# An antibody Fv against a Nostoc DUF5082 protein

## The starting interface

The starting design is an antibody Fv modelled against a largely helical surface of a DUF5082 domain-containing protein from Nostoc. All structures here, and every verdict on whether a mutation helps, harms or leaves binding alone, are computed rather than measured.

Target: MTSIIISRLTNVDNIRNNRLRELEETQVDLDSVRTFLKFKKEFEIDKNEVKWKRYLEARKDYILCKRKLQDASIGSIAERLEKLNGDLESGIANLKKELAKLENTITVLQTIERVIGIVSRIVLLAR

Starting design: VH: QITLKESGPTLVKPTQTLTLTCTVSGFSLTSYRVHWIRQPPGKALEWLGVIYSNGGTDYNAAFMSRLTITKDNSKNQVVLTMNNMDPVDTATYYCARSEGFPKGFDYWGQGTLVTVSS VL: DIQMTQSPSSLSASVGDRVTITCKASQDIFMFLAWYQQKPGKAPKLLIYDASSRHTGVPDRFSGSGYGTDFTFTISSLQPEDIATYFCQQEFGETLTFGQGTKLEIK

The two are predicted to dock like this:
Amino acid sequence: MTSIIISRLTNVDNIRNNRLRELEETQVDLDSVRTFLKFKKEFEIDKNEVKWKRYLEARKDYILCKRKLQDASIGSIAERLEKLNGDLESGIANLKKELAKLENTITVLQTIERVIGIVSRIVLLAR
Amino acid sequence: QITLKESGPTLVKPTQTLTLTCTVSGFSLTSYRVHWIRQPPGKALEWLGVIYSNGGTDYNAAFMSRLTITKDNSKNQVVLTMNNMDPVDTATYYCARSEGFPKGFDYWGQGTLVTVSS
Amino acid sequence: DIQMTQSPSSLSASVGDRVTITCKASQDIFMFLAWYQQKPGKAPKLLIYDASSRHTGVPDRFSGSGYGTDFTFTISSLQPEDIATYFCQQEFGETLTFGQGTKLEIK
Repeated sequence: MTSIIISRLTNVDNIRNNRLRELEETQVDLDSVRTFLKFKKEFEIDKNEVKWKRYLEARKDYILCKRKLQDASIGSIAERLEKLNGDLESGIANLKKELAKLENTITVLQTIERVIGIVSRIVLLAR
Repeated sequence: QITLKESGPTLVKPTQTLTLTCTVSGFSLTSYRVHWIRQPPGKALEWLGVIYSNGGTDYNAAFMSRLTITKDNSKNQVVLTMNNMDPVDTATYYCARSEGFPKGFDYWGQGTLVTVSS
Repeated sequence: DIQMTQSPSSLSASVGDRVTITCKASQDIFMFLAWYQQKPGKAPKLLIYDASSRHTGVPDRFSGSGYGTDFTFTISSLQPEDIATYFCQQEFGETLTFGQGTKLEIK
């Protein structure tokens, strides 16, 4: 019983490490000059302060939620991570795709925010 | 065609245990989540809980002491068990499918009215 | 638990009118909000998820918007078959919660 619990937690921690690696890889493009300039240039034209502020907040919140996932004790998040891992994996994959396309800034922003929300549920991070 | 159907008793006495079965068709319980939601007459919907594809569960804290959700993947059945029923538990009980957070509940059963009275 | 407050509780409008219903969350739920239509004696039907994404087969006259705590559901041109009660529902919290509903009647 104790050995089975330790083995399960080791497996879930491997899952966490895989998702953290994917989040880190995706953050490179999210924080890139290319992505930033896309949002900034659109703001300079459309003066959409709500979208611009949401984007700036999303950049910060992405880093925060990733750090919280990294720092959480595996025991405290294991059950939620097991339940939500599929949602998170799919969310990160879709974000990678939308950042590569970088065609619609509203869609990109919504996809960033979806990943943040899934991680926040896993770590119980209130906004 | 995707369907969910609730079945079980329509009348339960106070203190008795309610057991409802949701029979699903057109999708696999290993790929989708099933939720239980209830609606007292003339009142708002109340979420009761969920069973995930992997068999894990989450419950509304207000009900978790007396609520159990189980499933049998091979029989396409999800079962709600609620202990110690009270007249305030009179409601229409629904099962509903979710593809996953945050996609909402895309298919619902027709619902079954459960009356709790002596 | 995250409380969802809808406004108005009921409303009456004419065919062709623009109808707006609002939903306010007691805390930030990002965009994790769905809208449902429920006709008398029937189960709810999903219209909008992710605050603004229409579910498959939902007519274009139905739309949603919002982020954070304030959300709006709009029917751009009311049709006779739209008579129903409409509910918002948040998916961010551990306990999922619904608004109390808005009963829509047609004059």

H: and L: mark the binder's heavy and light chains, and residues without a prefix belong to the target. Numbering runs sequentially along each chain.

H:Tyr52, H:Thr57 and H:Asp58 of CDR-H2 gather around Lys83, while H:Arg33 of CDR-H1 forms a salt bridge with Asp87. CDR-H3 and the light chain cover the helical stretch from Gln110 to Arg121, where L:Asp50 pairs with Arg114. The light chain also reaches Arg54, Leu124 and Arg127. Each variant is made from, and compared with, the working design, meaning the best one so far.

## CDR-H2 at Lys83

H:T57A makes predicted affinity fall sharply. H:Thr57 has a backbone hydrogen bond with Lys83, and with alanine the complex cannot be modelled confidently. A backbone bond need not depend on the side chain, so the branched threonine may help by shaping the loop.

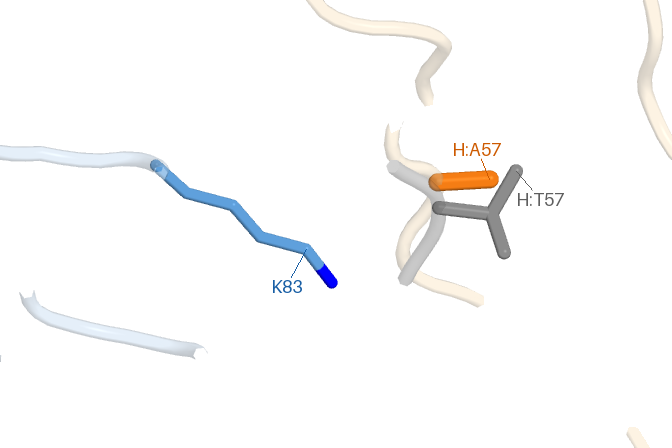
H:T57A beside Lys83, with the old side chain in gray, the new one in orange and the target's residues in blue. These views use one predicted model apiece and draw its polar contacts as dashes; only those that persist from model to model count as bonds in the text.

H:D58Y is predicted to be strongly deleterious. The aspartate forms a salt bridge with Lys83, whereas the tyrosine variant has no reliable placement on the target. A bulky, neutral ring is probably a poor substitute for the charge facing this lysine.

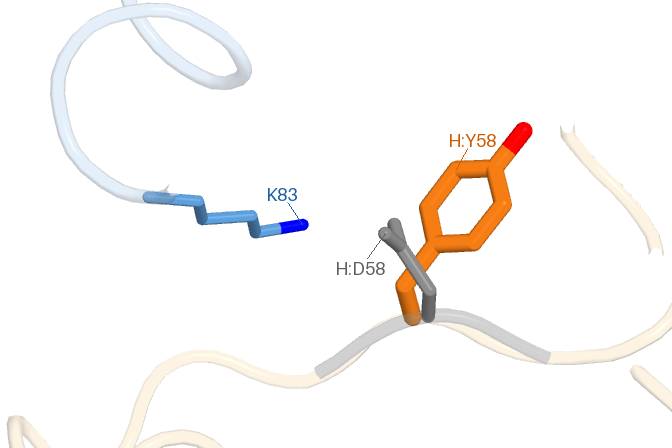
H:D58Y near Lys83, with the variant laid onto the earlier design's pose.

## CDR-L3

With L:E94D, predicted affinity drops steeply. L:Glu94 rests against Leu124 in a target loop, and the aspartate variant yields no trustworthy binding mode. The charge is unchanged, which suggests that glutamate's extra methylene is needed to reach the leucine.

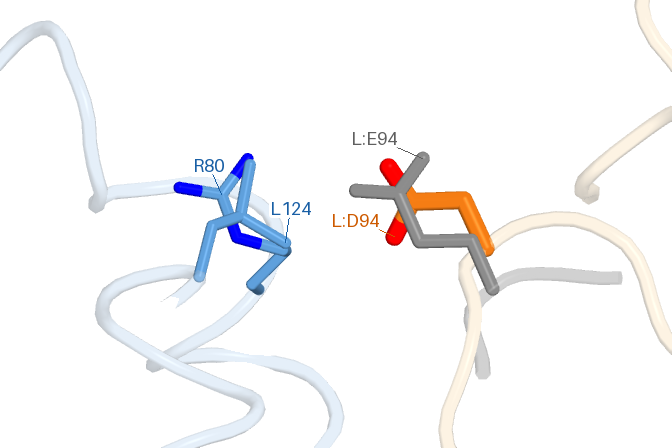
L:E94D with Arg80 and Leu124.

With L:F92W, predicted affinity rises greatly, and this variant becomes the working design. Phenylalanine lies against Ser120, while tryptophan settles on Gly117 and has a backbone hydrogen bond with Arg121. Glycine leaves a helix surface open, which may suit the broad indole ring. Elsewhere, new backbone hydrogen bonds join H:Phe101 to Asp87 and L:Asp50 to Gln110, although L:Asp28 lets go of Arg127 and L:Phe30 of Ile116.

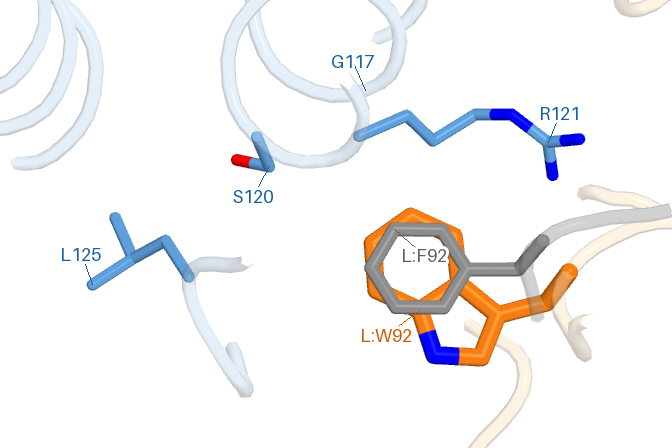
L:F92W among Gly117, Ser120, Arg121 and Leu125.

At the same position, L:W92L is predicted to be highly deleterious. Tryptophan's contacts with Gly117 and Arg121 give way to an uncertain pose. Taken together, the residues tried here point to a preference for a large, flat ring over hydrophobicity alone.

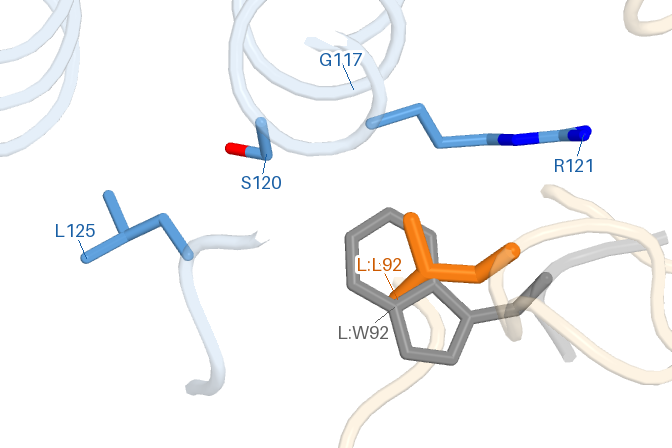
L:W92L among Gly117, Ser120, Arg121 and Leu125.

## CDR-L2 and CDR-H3 at the rim

L:S53G, in CDR-L2, lowers predicted affinity by a wide margin. Serine only grazes Gln110 and Arg114, and glycine keeps no consistent contact. Losing the hydroxyl or loosening the loop could be responsible, but such faint contacts do not explain the size of the effect.

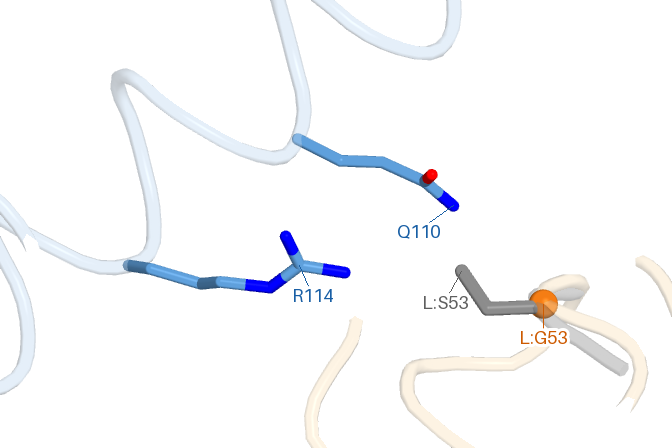
L:S53G near Gln110 and Arg114.

A large fall in predicted affinity follows H:E99D in CDR-H3. Glutamate just brushes Asp87, and the shorter aspartate has no stable contact with the target. The contacts offer no clear reason for the result.

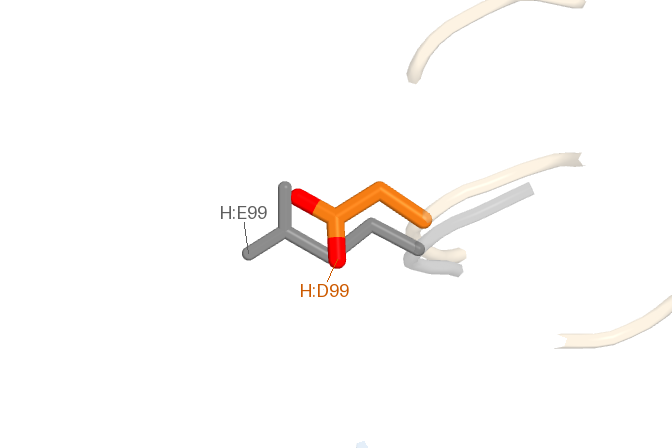
H:E99D, with no target residue close enough to be drawn.

## CDR-H2 along Glu82 and Lys83

H:Y52S is predicted to be severely deleterious. The tyrosine lies against Lys83, and with serine no convincing complex emerges. An aromatic ring can support the hydrocarbon stem of a lysine, a job for which serine is probably too small.

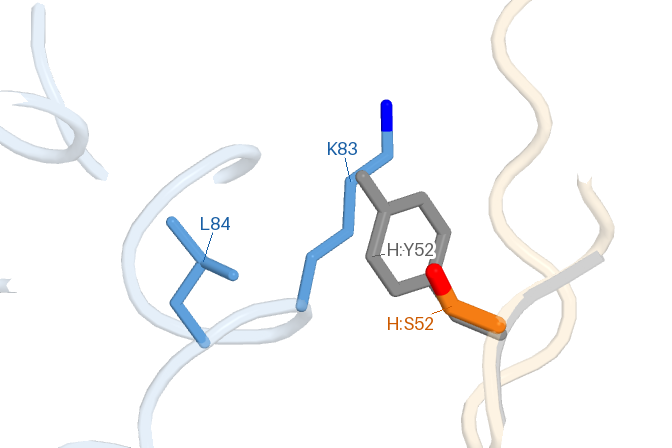
H:Y52S near Lys83 and Leu84, with the variant laid onto the earlier design's pose.

Predicted affinity falls heavily with H:N54R. Asparagine lightly touches Glu82 and Lys83, while arginine only skims Glu82 and forms no salt bridge. Its bulk, or its positive charge near Lys83, may be the problem.

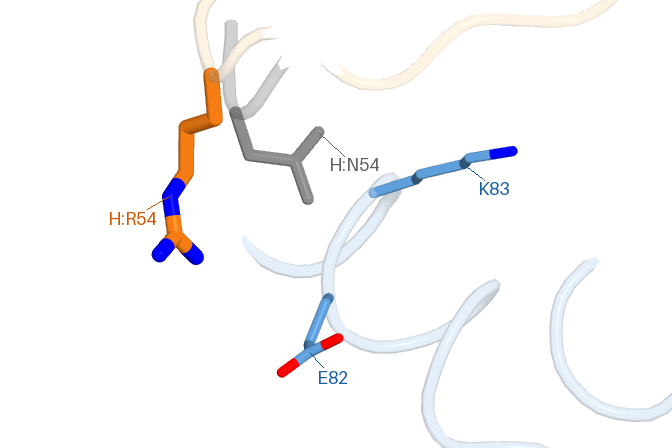
H:N54R beside Glu82 and Lys83.

## CDR-L1 and the heavy-chain loops

L:F30L, in CDR-L1, is predicted to be neutral. Leucine leans on Arg127 as phenylalanine does, so that contact apparently needs no ring. L:Asp28 regains its salt bridge with Arg127 and L:Gly93 gains a backbone hydrogen bond with Arg121, without a clear net benefit. The working design keeps L:Phe30.

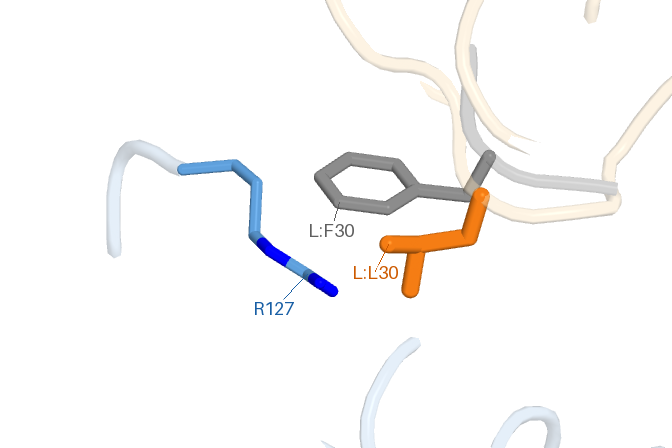
L:F30L next to Arg127.

H:P102G, in CDR-H3, is predicted to be beneficial and is carried forward. Proline sits against Arg114, which glycine hardly touches, but the neighbours take over. H:Phe101 gains a backbone hydrogen bond with Arg114, and H:Lys103 lies alongside that arginine despite their like charges. Glycine's flexibility plausibly lets the loop fit the helix better, outweighing a lost backbone hydrogen bond between L:Glu91 and Arg121.

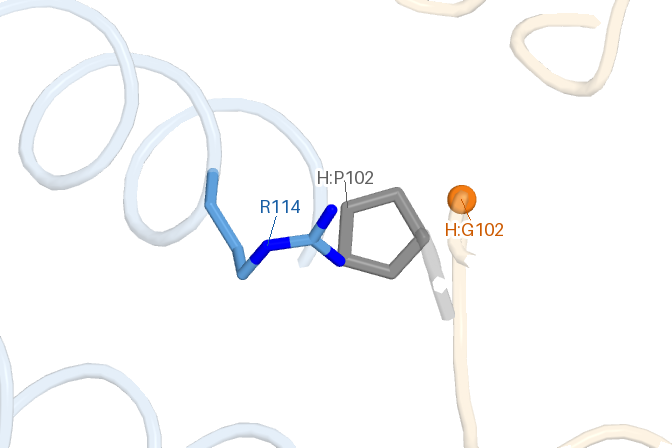
H:P102G next to Arg114.

L:M31S, in CDR-L1, reduces predicted affinity. Methionine spans Gln110, Glu113 and Arg114, whereas serine scarcely reaches Glu113. H:Phe101 gains packing against Asp87, but H:Lys103 loses its packing against Arg114, and L:Asp50 loses both its Arg114 salt bridge and its backbone hydrogen bond with Gln110. The long nonpolar side chain seems to steady this polar network.

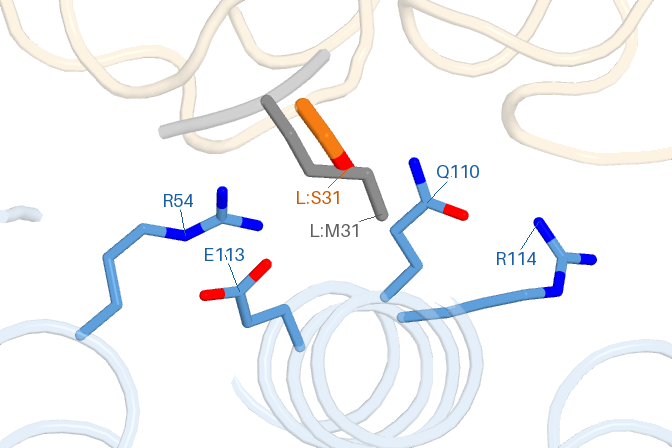
L:M31S with Arg54, Gln110, Glu113 and Arg114.

In CDR-H2, H:N54W is predicted to be deleterious. Tryptophan replaces asparagine's glancing contacts with packing against Lys83, and H:Asp58 and H:Phe101 add packing against Lys83 and Leu84, respectively. However, H:Thr57 loses its backbone hydrogen bond with Lys83, and H:Asp58 comes close to the similarly charged Glu79. H:Phe101 also leaves Gly117, and L:Met31 leaves Gln110. Together with the arginine variant, this suggests that a large residue here disturbs more than it adds.

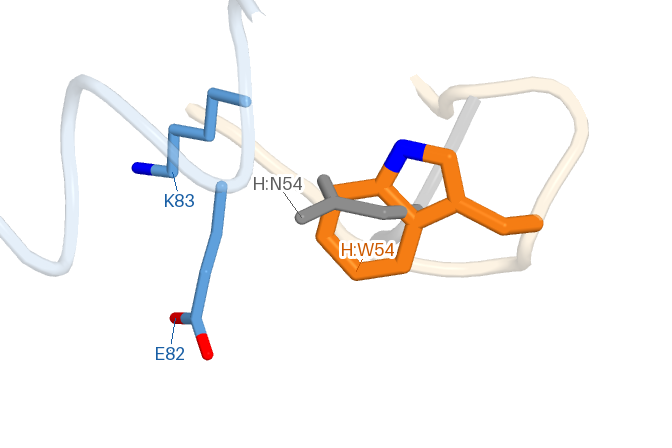
H:N54W beside Glu82 and Lys83.

L:F30R, in CDR-L1, raises predicted affinity and joins the working design. By this stage L:Phe30 has no lasting contact with the target, whereas arginine forms salt bridges with both Asp61 and Glu113. Matching this acidic pair, which neither phenylalanine nor leucine can do, is the likely source of the gain. L:Glu91 recovers its backbone hydrogen bond with Arg121 and L:Glu94 its contact with Leu124, while L:Trp92 moves off Gly117.

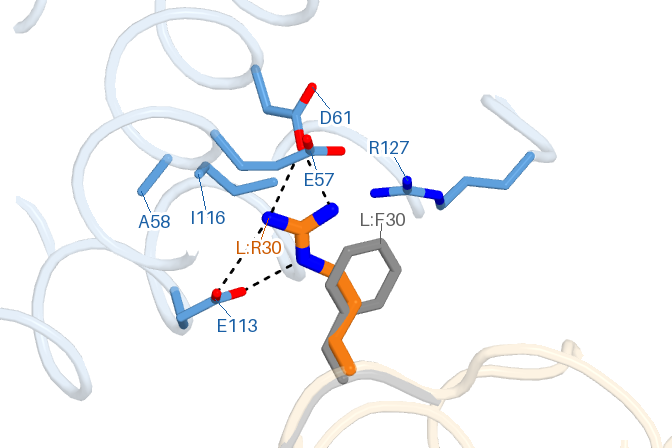
L:F30R with Glu57, Ala58, Asp61, Glu113, Ile116 and Arg127.

Predicted affinity falls with L:F32T in the same loop. The phenyl ring covers Arg114 and Gly117, while threonine holds no steady contact, probably because it is too short. L:Trp92 returns to Gly117, but L:Arg30 loses its salt bridge with Glu113 and L:Glu94 its contact with Leu124.

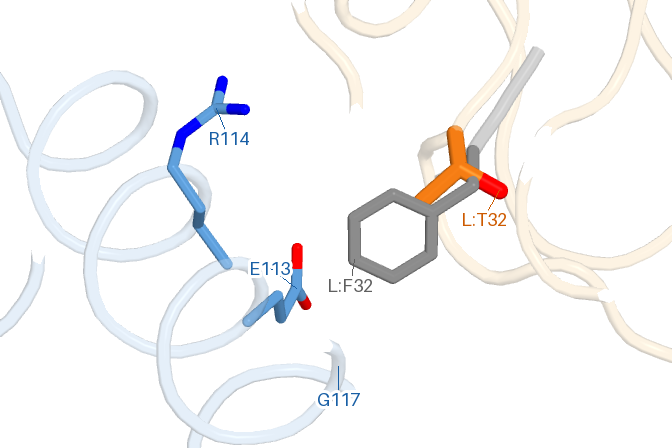
L:F32T with Glu113, Arg114 and Gly117.

## The whole interface

The best design overall is H:P102G/L:F30R/L:F92W. Its predicted affinity is far above that of the starting design, and its interface is modelled with confidence.

Final design: VH: QITLKESGPTLVKPTQTLTLTCTVSGFSLTSYRVHWIRQPPGKALEWLGVIYSNGGTDYNAAFMSRLTITKDNSKNQVVLTMNNMDPVDTATYYCARSEGFGKGFDYWGQGTLVTVSS VL: DIQMTQSPSSLSASVGDRVTITCKASQDIRMFLAWYQQKPGKAPKLLIYDASSRHTGVPDRFSGSGYGTDFTFTISSLQPEDIATYFCQQEWGETLTFGQGTKLEIK

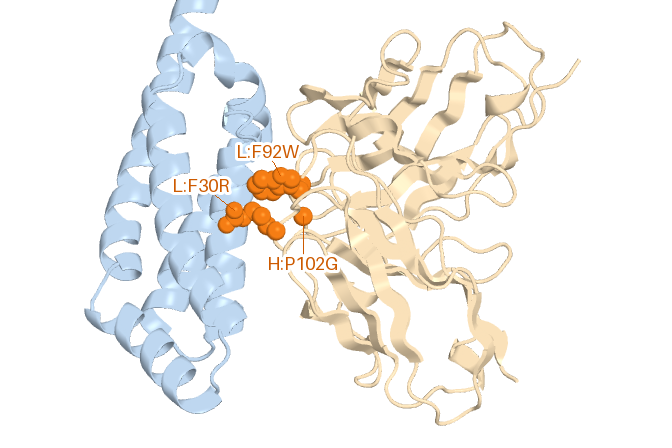
The final complex, with the target in pale blue, the binder in pale orange and the side chains that differ from the start as orange spheres.

Along the helix from Gln110 to Arg121, the predictions favor large packing side chains: tryptophan at L:92, phenylalanine at L:32 and methionine at L:31. They also favor flexible glycine over proline at H:102, next to where H:Phe101 covers Gly117, Ile118 and Arg121. Around Lys83, they prefer an aromatic ring at H:52, threonine at H:57 and an acid at H:58. Arginine at L:30 complements Asp61 and Glu113. The salt bridges from H:Arg33 to Asp87 and from L:Asp50 to Arg114 fit the same pattern of matched charges, though neither position is tested by mutation.

The predictions argue against shrinking the packing residues, removing the charge opposite Lys83 or placing a bulky residue at H:54. They also disfavor changes that look mild: shortening H:Glu99 or L:Glu94 to aspartate, or removing the side chain of L:Ser53, a residue that hydrogen-bonds to Gln110 in the final model.